# Antibody mutations at a hydrophobic site with a charged rim

The site on the Desulfosporosinus DUF3846 domain-containing protein posed a mixed chemical problem: an antibody Fv had to cover a patch of phenylalanines and isoleucines while accommodating the polar, largely acidic loops around it. All structures and outcomes here were computed predictions, not measurements.

Target sequence: MRVLVREPINQPLQLKEIEGAFEDFQEIVGESIEIVPITDNIVCICNEKGESQELGRNFYDDRLGWIMGTCVFTAAKNSEFDSLTDQQIGYISEYIGFPVV

Starting Fv: VH: EVQLVQSGAEVKKPGASVKVSCKASGYPIQLVTFHWVRQAPGQGLEWIGGIIPFFRNIKYRQKFQGRVTMTADTSTSTVYMELSSLRSEDTAVYYCARTPLFPWLVENPDDYDVWGQGTLVTVSS VL: DVQVTQSPSSLSASVGDRVTITCRSSQSIDSSNYGNTLSWYLHKPGKAPQLLIYEASNRASGVPDRFSGSGSGTDFTLTISSLQPEDFATYYCMQDYSYPLTFGQGTKVEIK

Binder residues are marked HC (heavy chain) or LC (light chain), and unmarked residues belong to the target. Numbering is sequential along each chain. The baseline was the best design at each step.

## 1. HC V32I, HC L105F, LC T37Y

HC V32 grazed S79, HC L105 lay against A76 and S79, and LC T37 had no stable partner. The variant gained predicted affinity and became the baseline. HC I32 met S79, HC F105 covered D40, V43 and A76, and LC Y37 reached R63. Larger side chains probably filled the interface better, though their contributions were not separated.

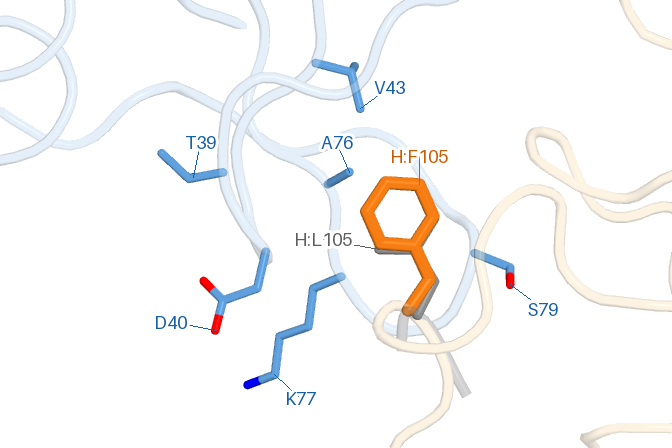
HC L105F near D40, V43 and A76, with the old side chain gray, the new one orange and target residues blue. Only one of the repeated predictions is pictured each time, with dashes for its possible hydrogen bonds; some don't hold up in repeat predictions, and the text doesn't count them.

## 2. LC S32D

LC S32 hydrogen-bonded to D62. Its mutation weakened predicted binding and was dropped. The aspartate made no lasting contact, probably because the two carboxylates repelled each other.

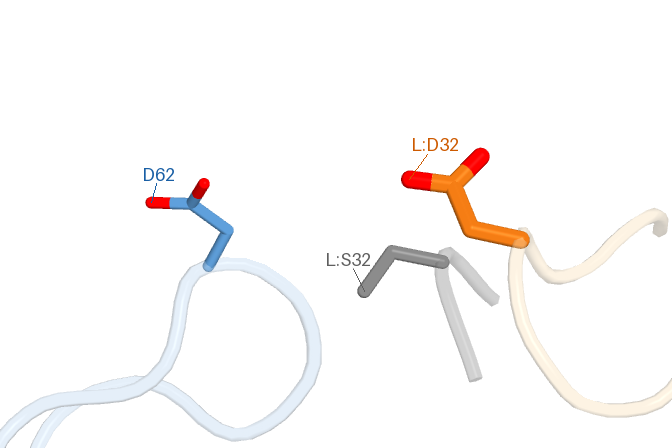
LC S32D beside D62.

## 3. HC F54L, HC F55Y, HC F105H

HC F54 and HC F55 together covered the hydrophobic patch, including F22, F25, I35 and F81, while HC F105 touched V43 and A76. Swapped into the baseline, these mutations severely impaired modelled binding and were discarded. No reliable pose emerged, so contacts could not explain the loss.

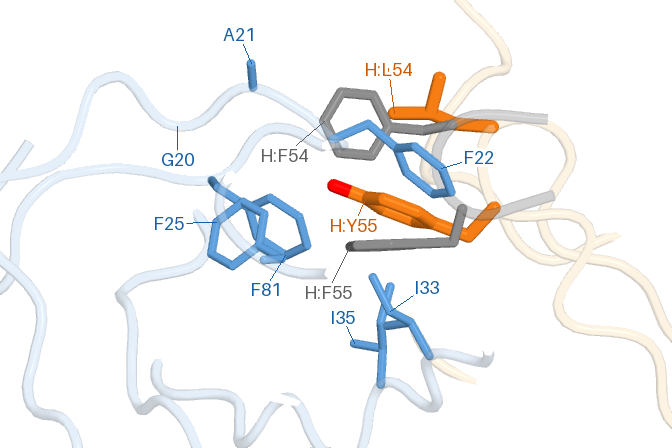
HC F54L and HC F55Y with F22, F25, I35 and F81.

## 4. HC P28S, HC I29F, HC W104A, LC S32R

HC P28 and HC I29 lacked stable contacts, HC W104 rested on P37 and D40, and LC S32 bonded to D62. Predicted affinity rose, and all four mutations were kept. HC S28 hydrogen-bonded to E80, while LC R32 lay against D62 with a backbone hydrogen bond. HC F29 remained unengaged and HC A104 only brushed D40. Positive charge plausibly suited the acidic rim.

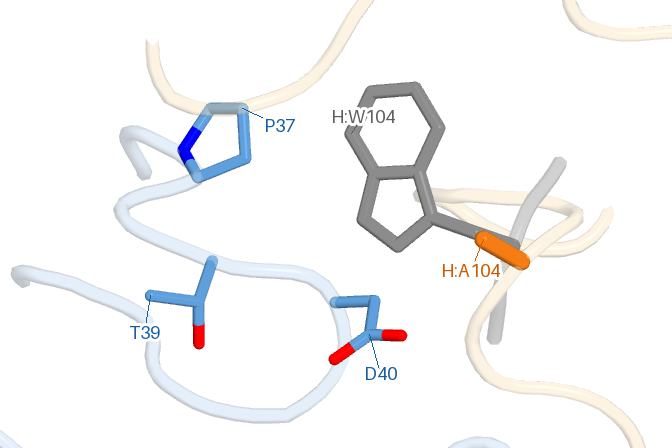
HC W104A near P37, T39 and D40.

## 5. HC F54I, HC E107Y, LC Y37W

HC F54 contacted A21, F22, F25 and F81, HC E107 engaged N78, and LC Y37 hydrogen-bonded to R63. These mutations weakened computed binding, so the baseline stood. HC I54 merely grazed F22 and F81, while HC Y107 and LC W37 kept their neighbors without the hydrogen bonds. Both reduced aromatic packing and lost bonds may have mattered.

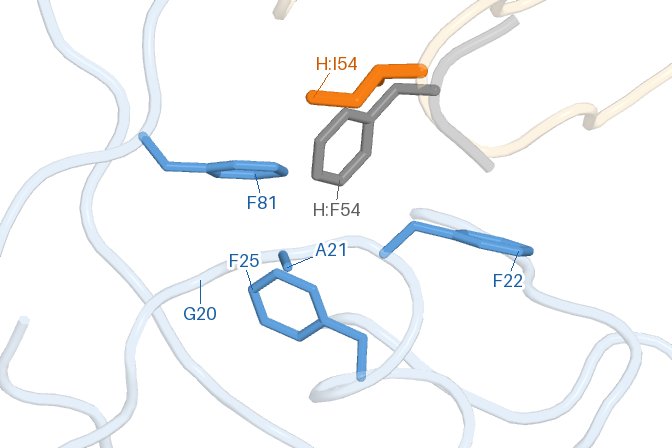
HC F54I with A21, F22, F25 and F81.

## 6. HC A104G, LC Y37T, LC Y97H

HC A104 brushed D40, and both LC tyrosines held R63 through packing and hydrogen bonds. Introduced into the baseline, the mutations impaired predicted binding and were dropped. None of the replacements kept a stable contact, suggesting that the tyrosine rings had usefully supported the arginine.

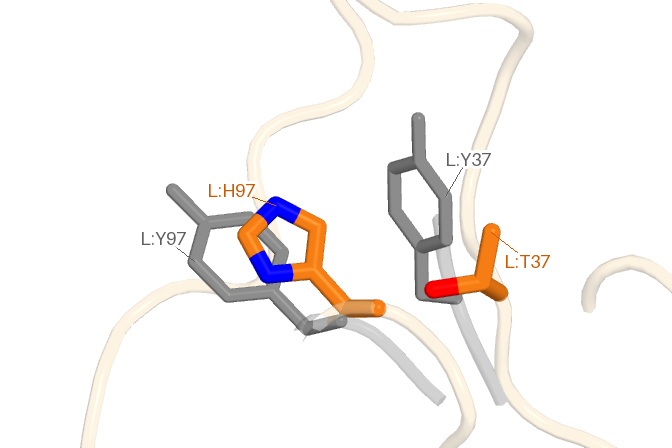
LC Y37T and LC Y97H, with the old binder overlaid on the new pose.

## 7. HC S28T, HC Q30M, LC R32S

HC S28 hydrogen-bonded to E80, HC Q30 bonded to the F81 backbone, and LC R32 lay against D62. The variant lost predicted affinity and was set aside. HC T28 disengaged, and LC S32 bonded to D62 without packing. HC M30 touched F81 and paired with the S79 backbone, but lacked the amide that had bonded to F81. Lost hydrogen bonds or lost charge could have been responsible.

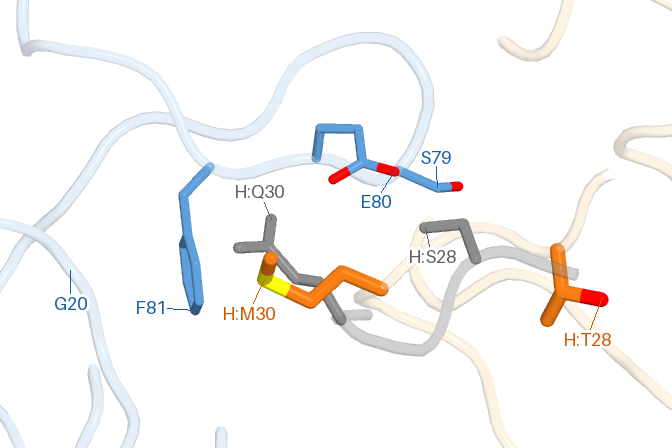
HC S28T and HC Q30M near S79, E80 and F81.

## 8. HC F105L, LC S31D, LC R32S

HC F105 covered D40, N41, V43 and A76, while LC S31 and LC R32 bonded to D62. The mutations greatly weakened modelled binding and were discarded. HC L105 no longer reached D40 or N41, and both LC positions released D62. A more negative loop was probably a poor match for that aspartate, compounding the reduced packing.

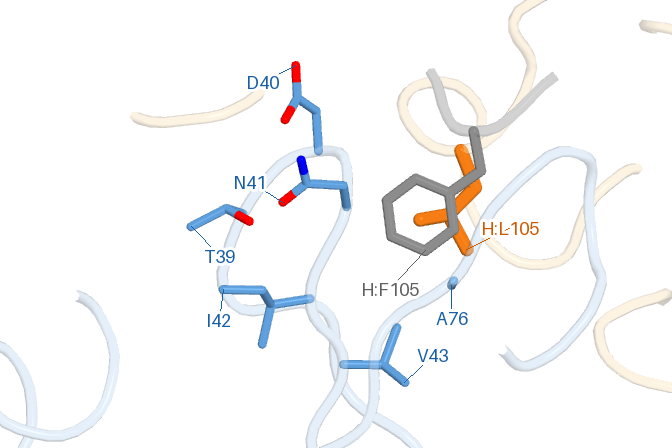
HC F105L with D40, N41, V43 and A76.

## 9. HC T33I, HC N108D, HC Y112K

HC N108 grazed N78, and the other two residues had no stable target contact. Added to the baseline, the mutations boosted predicted binding and were carried forward. HC D108 formed a backbone hydrogen bond to N78, while HC I33 and HC K112 stayed unengaged. Elsewhere, HC F29 reached E80 and LC N33 gained I38 and D61, suggesting an indirect adjustment of the loops.

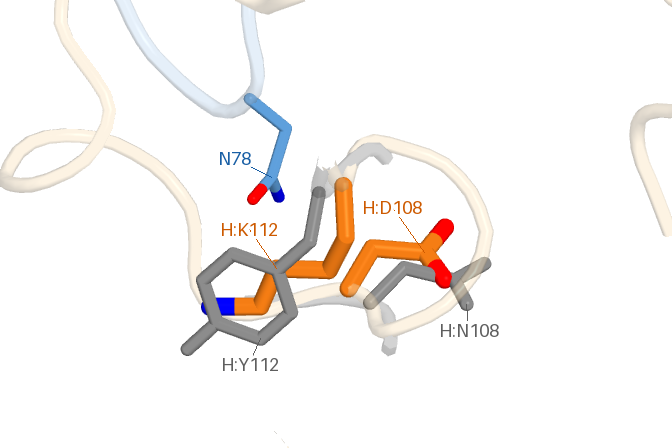
HC N108D and HC Y112K, shown with N78.

## 10. HC L31Y

HC L31 sat against S79 and F81, with its backbone hydrogen-bonded to S79. Predicted affinity fell sharply, and leucine was retained. The complex could not be placed with confidence; tyrosine may have been too bulky for this space.

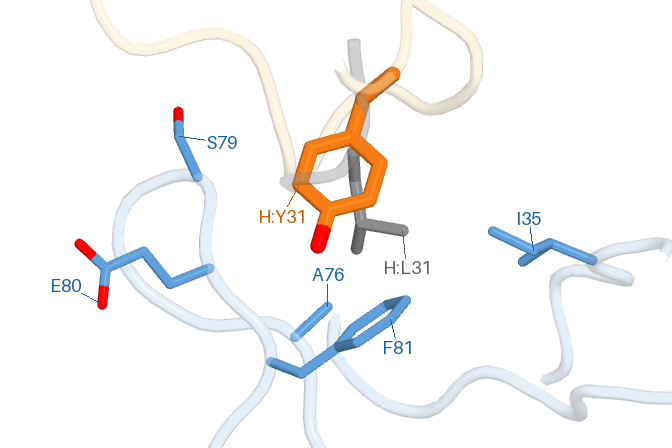
HC L31Y near I35, S79 and F81.

## 11. HC L31H

The same leucine, nestled against S79 and F81, was changed to histidine. This greatly weakened predicted binding, leaving the baseline unchanged. HC H31 touched F81 and hydrogen-bonded to E80, but both it and HC Q30 lost their backbone bonds to S79. The polar ring probably disrupted a pairing that leucine supported.

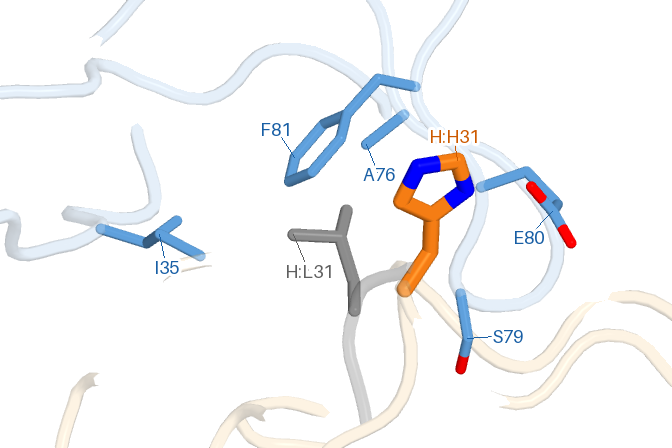
HC L31H near S79, E80 and F81.

## 12. HC Q30T

HC Q30 bonded to the backbones of S79 and F81. Placed in the baseline, the mutation scarcely altered computed binding and was not adopted. HC T30 touched E80 and F81 and hydrogen-bonded to E80, which may have offset the lost bonds.

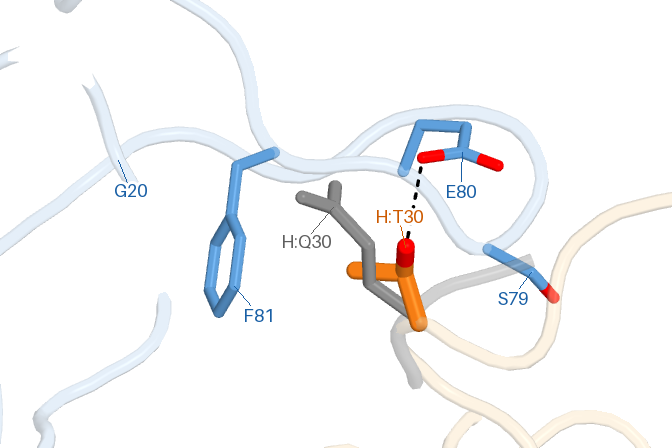
HC Q30T with S79, E80 and F81.

## 13. HC F102S, HC D108T, LC N33W

HC F102 covered I35, P37 and V43, HC D108 bonded to N78, and LC N33 bonded to D61 and Y95. The variant lost predicted affinity and was dropped. Both HC replacements disengaged, while LC W33 lay against T39 and Y91. That packing apparently could not replace the lost hydrophobic cover and hydrogen bonds.

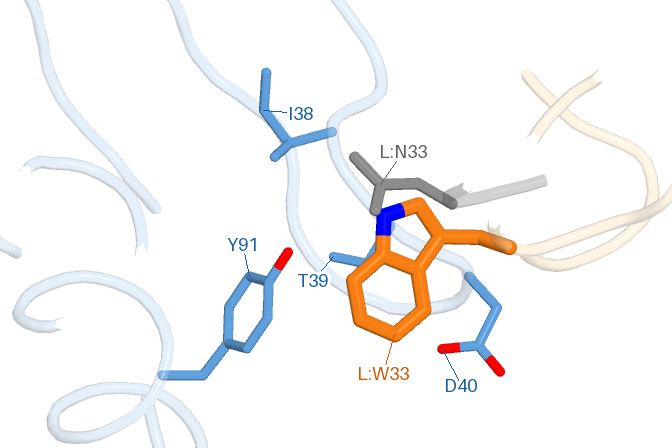
LC N33W near I38, T39 and Y91, with the old binder overlaid on the new pose.

## 14. HC F105Y, LC N33M, LC Y37T, LC Y97W

HC F105 touched T39, D40, V43 and A76, LC N33 bonded to D61 and Y95, and the LC tyrosines held R63. The mutations markedly weakened modelled binding and were discarded. HC Y105 bonded to the T39 backbone and LC M33 lay against P37 and I38, but LC T37 and LC W97 made no stable contact. Losing the LC hydrogen bonds likely contributed.

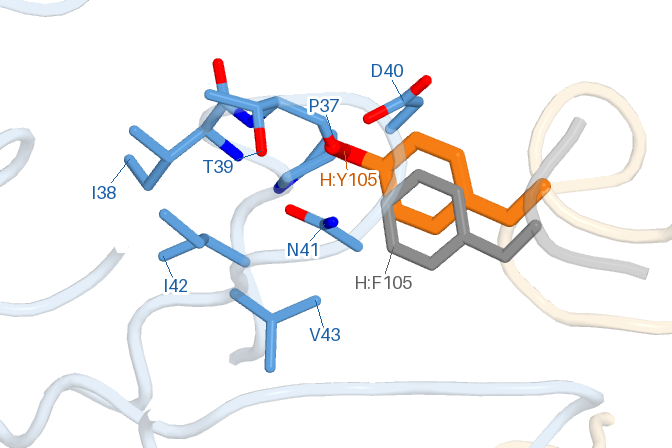
HC F105Y with P37, T39, D40 and V43.

## 15. HC R56P, HC N57L, HC P100S, HC E107N

HC R56 touched F22 and formed a salt bridge with E23, and HC N57 bonded to the I33 backbone. HC P100 grazed S79, and HC E107 bonded to N78. Swapped into the baseline, the mutations severely impaired predicted binding and were dropped. Of the replacements, only HC L57 held a contact, with E34. Lost polar anchors were a plausible cause, as were proline-related changes in loop shape.

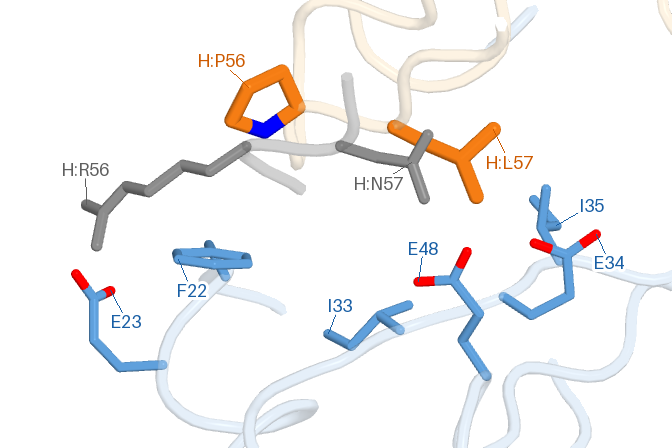
HC R56P and HC N57L near F22, E23, I33 and E34.

## 16. HC F55W

HC F55 contacted F25, I33, I35, I45 and F81. Predicted affinity stayed about level, so phenylalanine remained. HC W55 added F22, but HC F105 lost V43, A76 and its bond to N78. The patch apparently had room for a larger ring without net benefit.

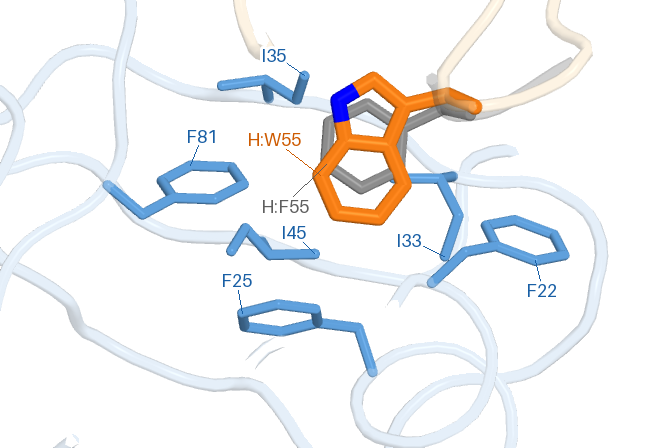
HC F55W among F22, F25, I33, I35, I45 and F81.

## 17. LC D96Q

LC D96 had no stable contact with the target. Its mutation strengthened predicted binding and was kept. LC Q96 was equally unengaged, and HC F105 lost V43, A76 and its bond to N78, so contacts did not explain the gain. Removing a negative charge may have helped against this acidic target.

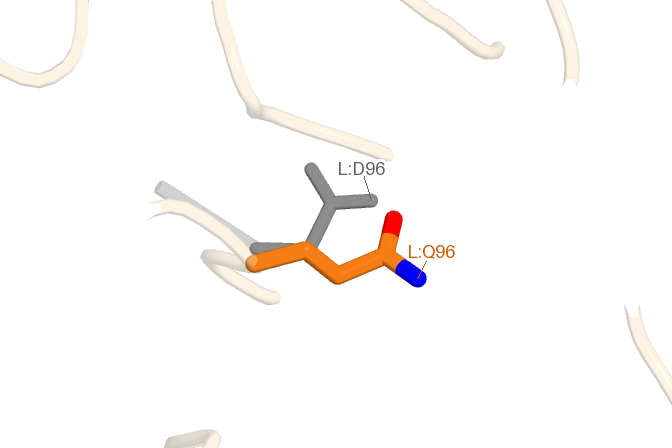
Close-up of LC D96Q.

## The resulting design

The best design combined variants 1, 4, 9 and 17. Its predicted binding was far better than the starting Fv's, and its interface was modelled with confidence.

Final Fv: VH: EVQLVQSGAEVKKPGASVKVSCKASGYSFQLIIFHWVRQAPGQGLEWIGGIIPFFRNIKYRQKFQGRVTMTADTSTSTVYMELSSLRSEDTAVYYCARTPLFPAFVEDPDDKDVWGQGTLVTVSS VL: DVQVTQSPSSLSASVGDRVTITCRSSQSIDSRNYGNYLSWYLHKPGKAPQLLIYEASNRASGVPDRFSGSGSGTDFTLTISSLQPEDFATYYCMQQYSYPLTFGQGTKVEIK

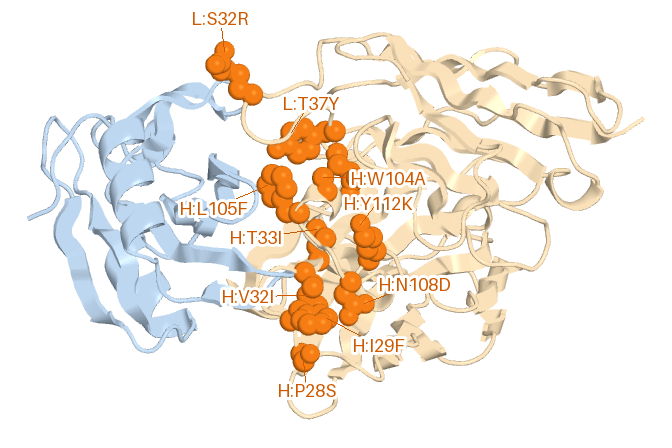
The final complex, with the target pale blue, the binder pale orange and side chains differing from the start as orange spheres.

## What the target wanted from a binder

The predictions favored aromatic cover of the hydrophobic center: phenylalanine at HC 54 and phenylalanine or tryptophan at HC 55 around F25 and F81, plus HC F102 over I35, P37 and V43. Phenylalanine was also preferred at HC 105, although it was never tested alone and its contacts shifted. Single mutations gave clearer support to HC L31, whose backbone paired with S79.

At the rim, the favored designs had HC R56 against E23, HC N57 at the I33 backbone, LC R32 beside D62, LC N33 bonded to Y95, and LC Y37 and LC Y97 around R63. HC 30 accepted glutamine or threonine, and glutamine was favored over aspartate at LC 96. Most rim preferences were inferred from combined mutations.

The predictions argued against acidic residues near D62, tyrosine or histidine at HC 31, smaller replacements for the central phenylalanines, and trading rim hydrogen bonds for hydrophobic bulk.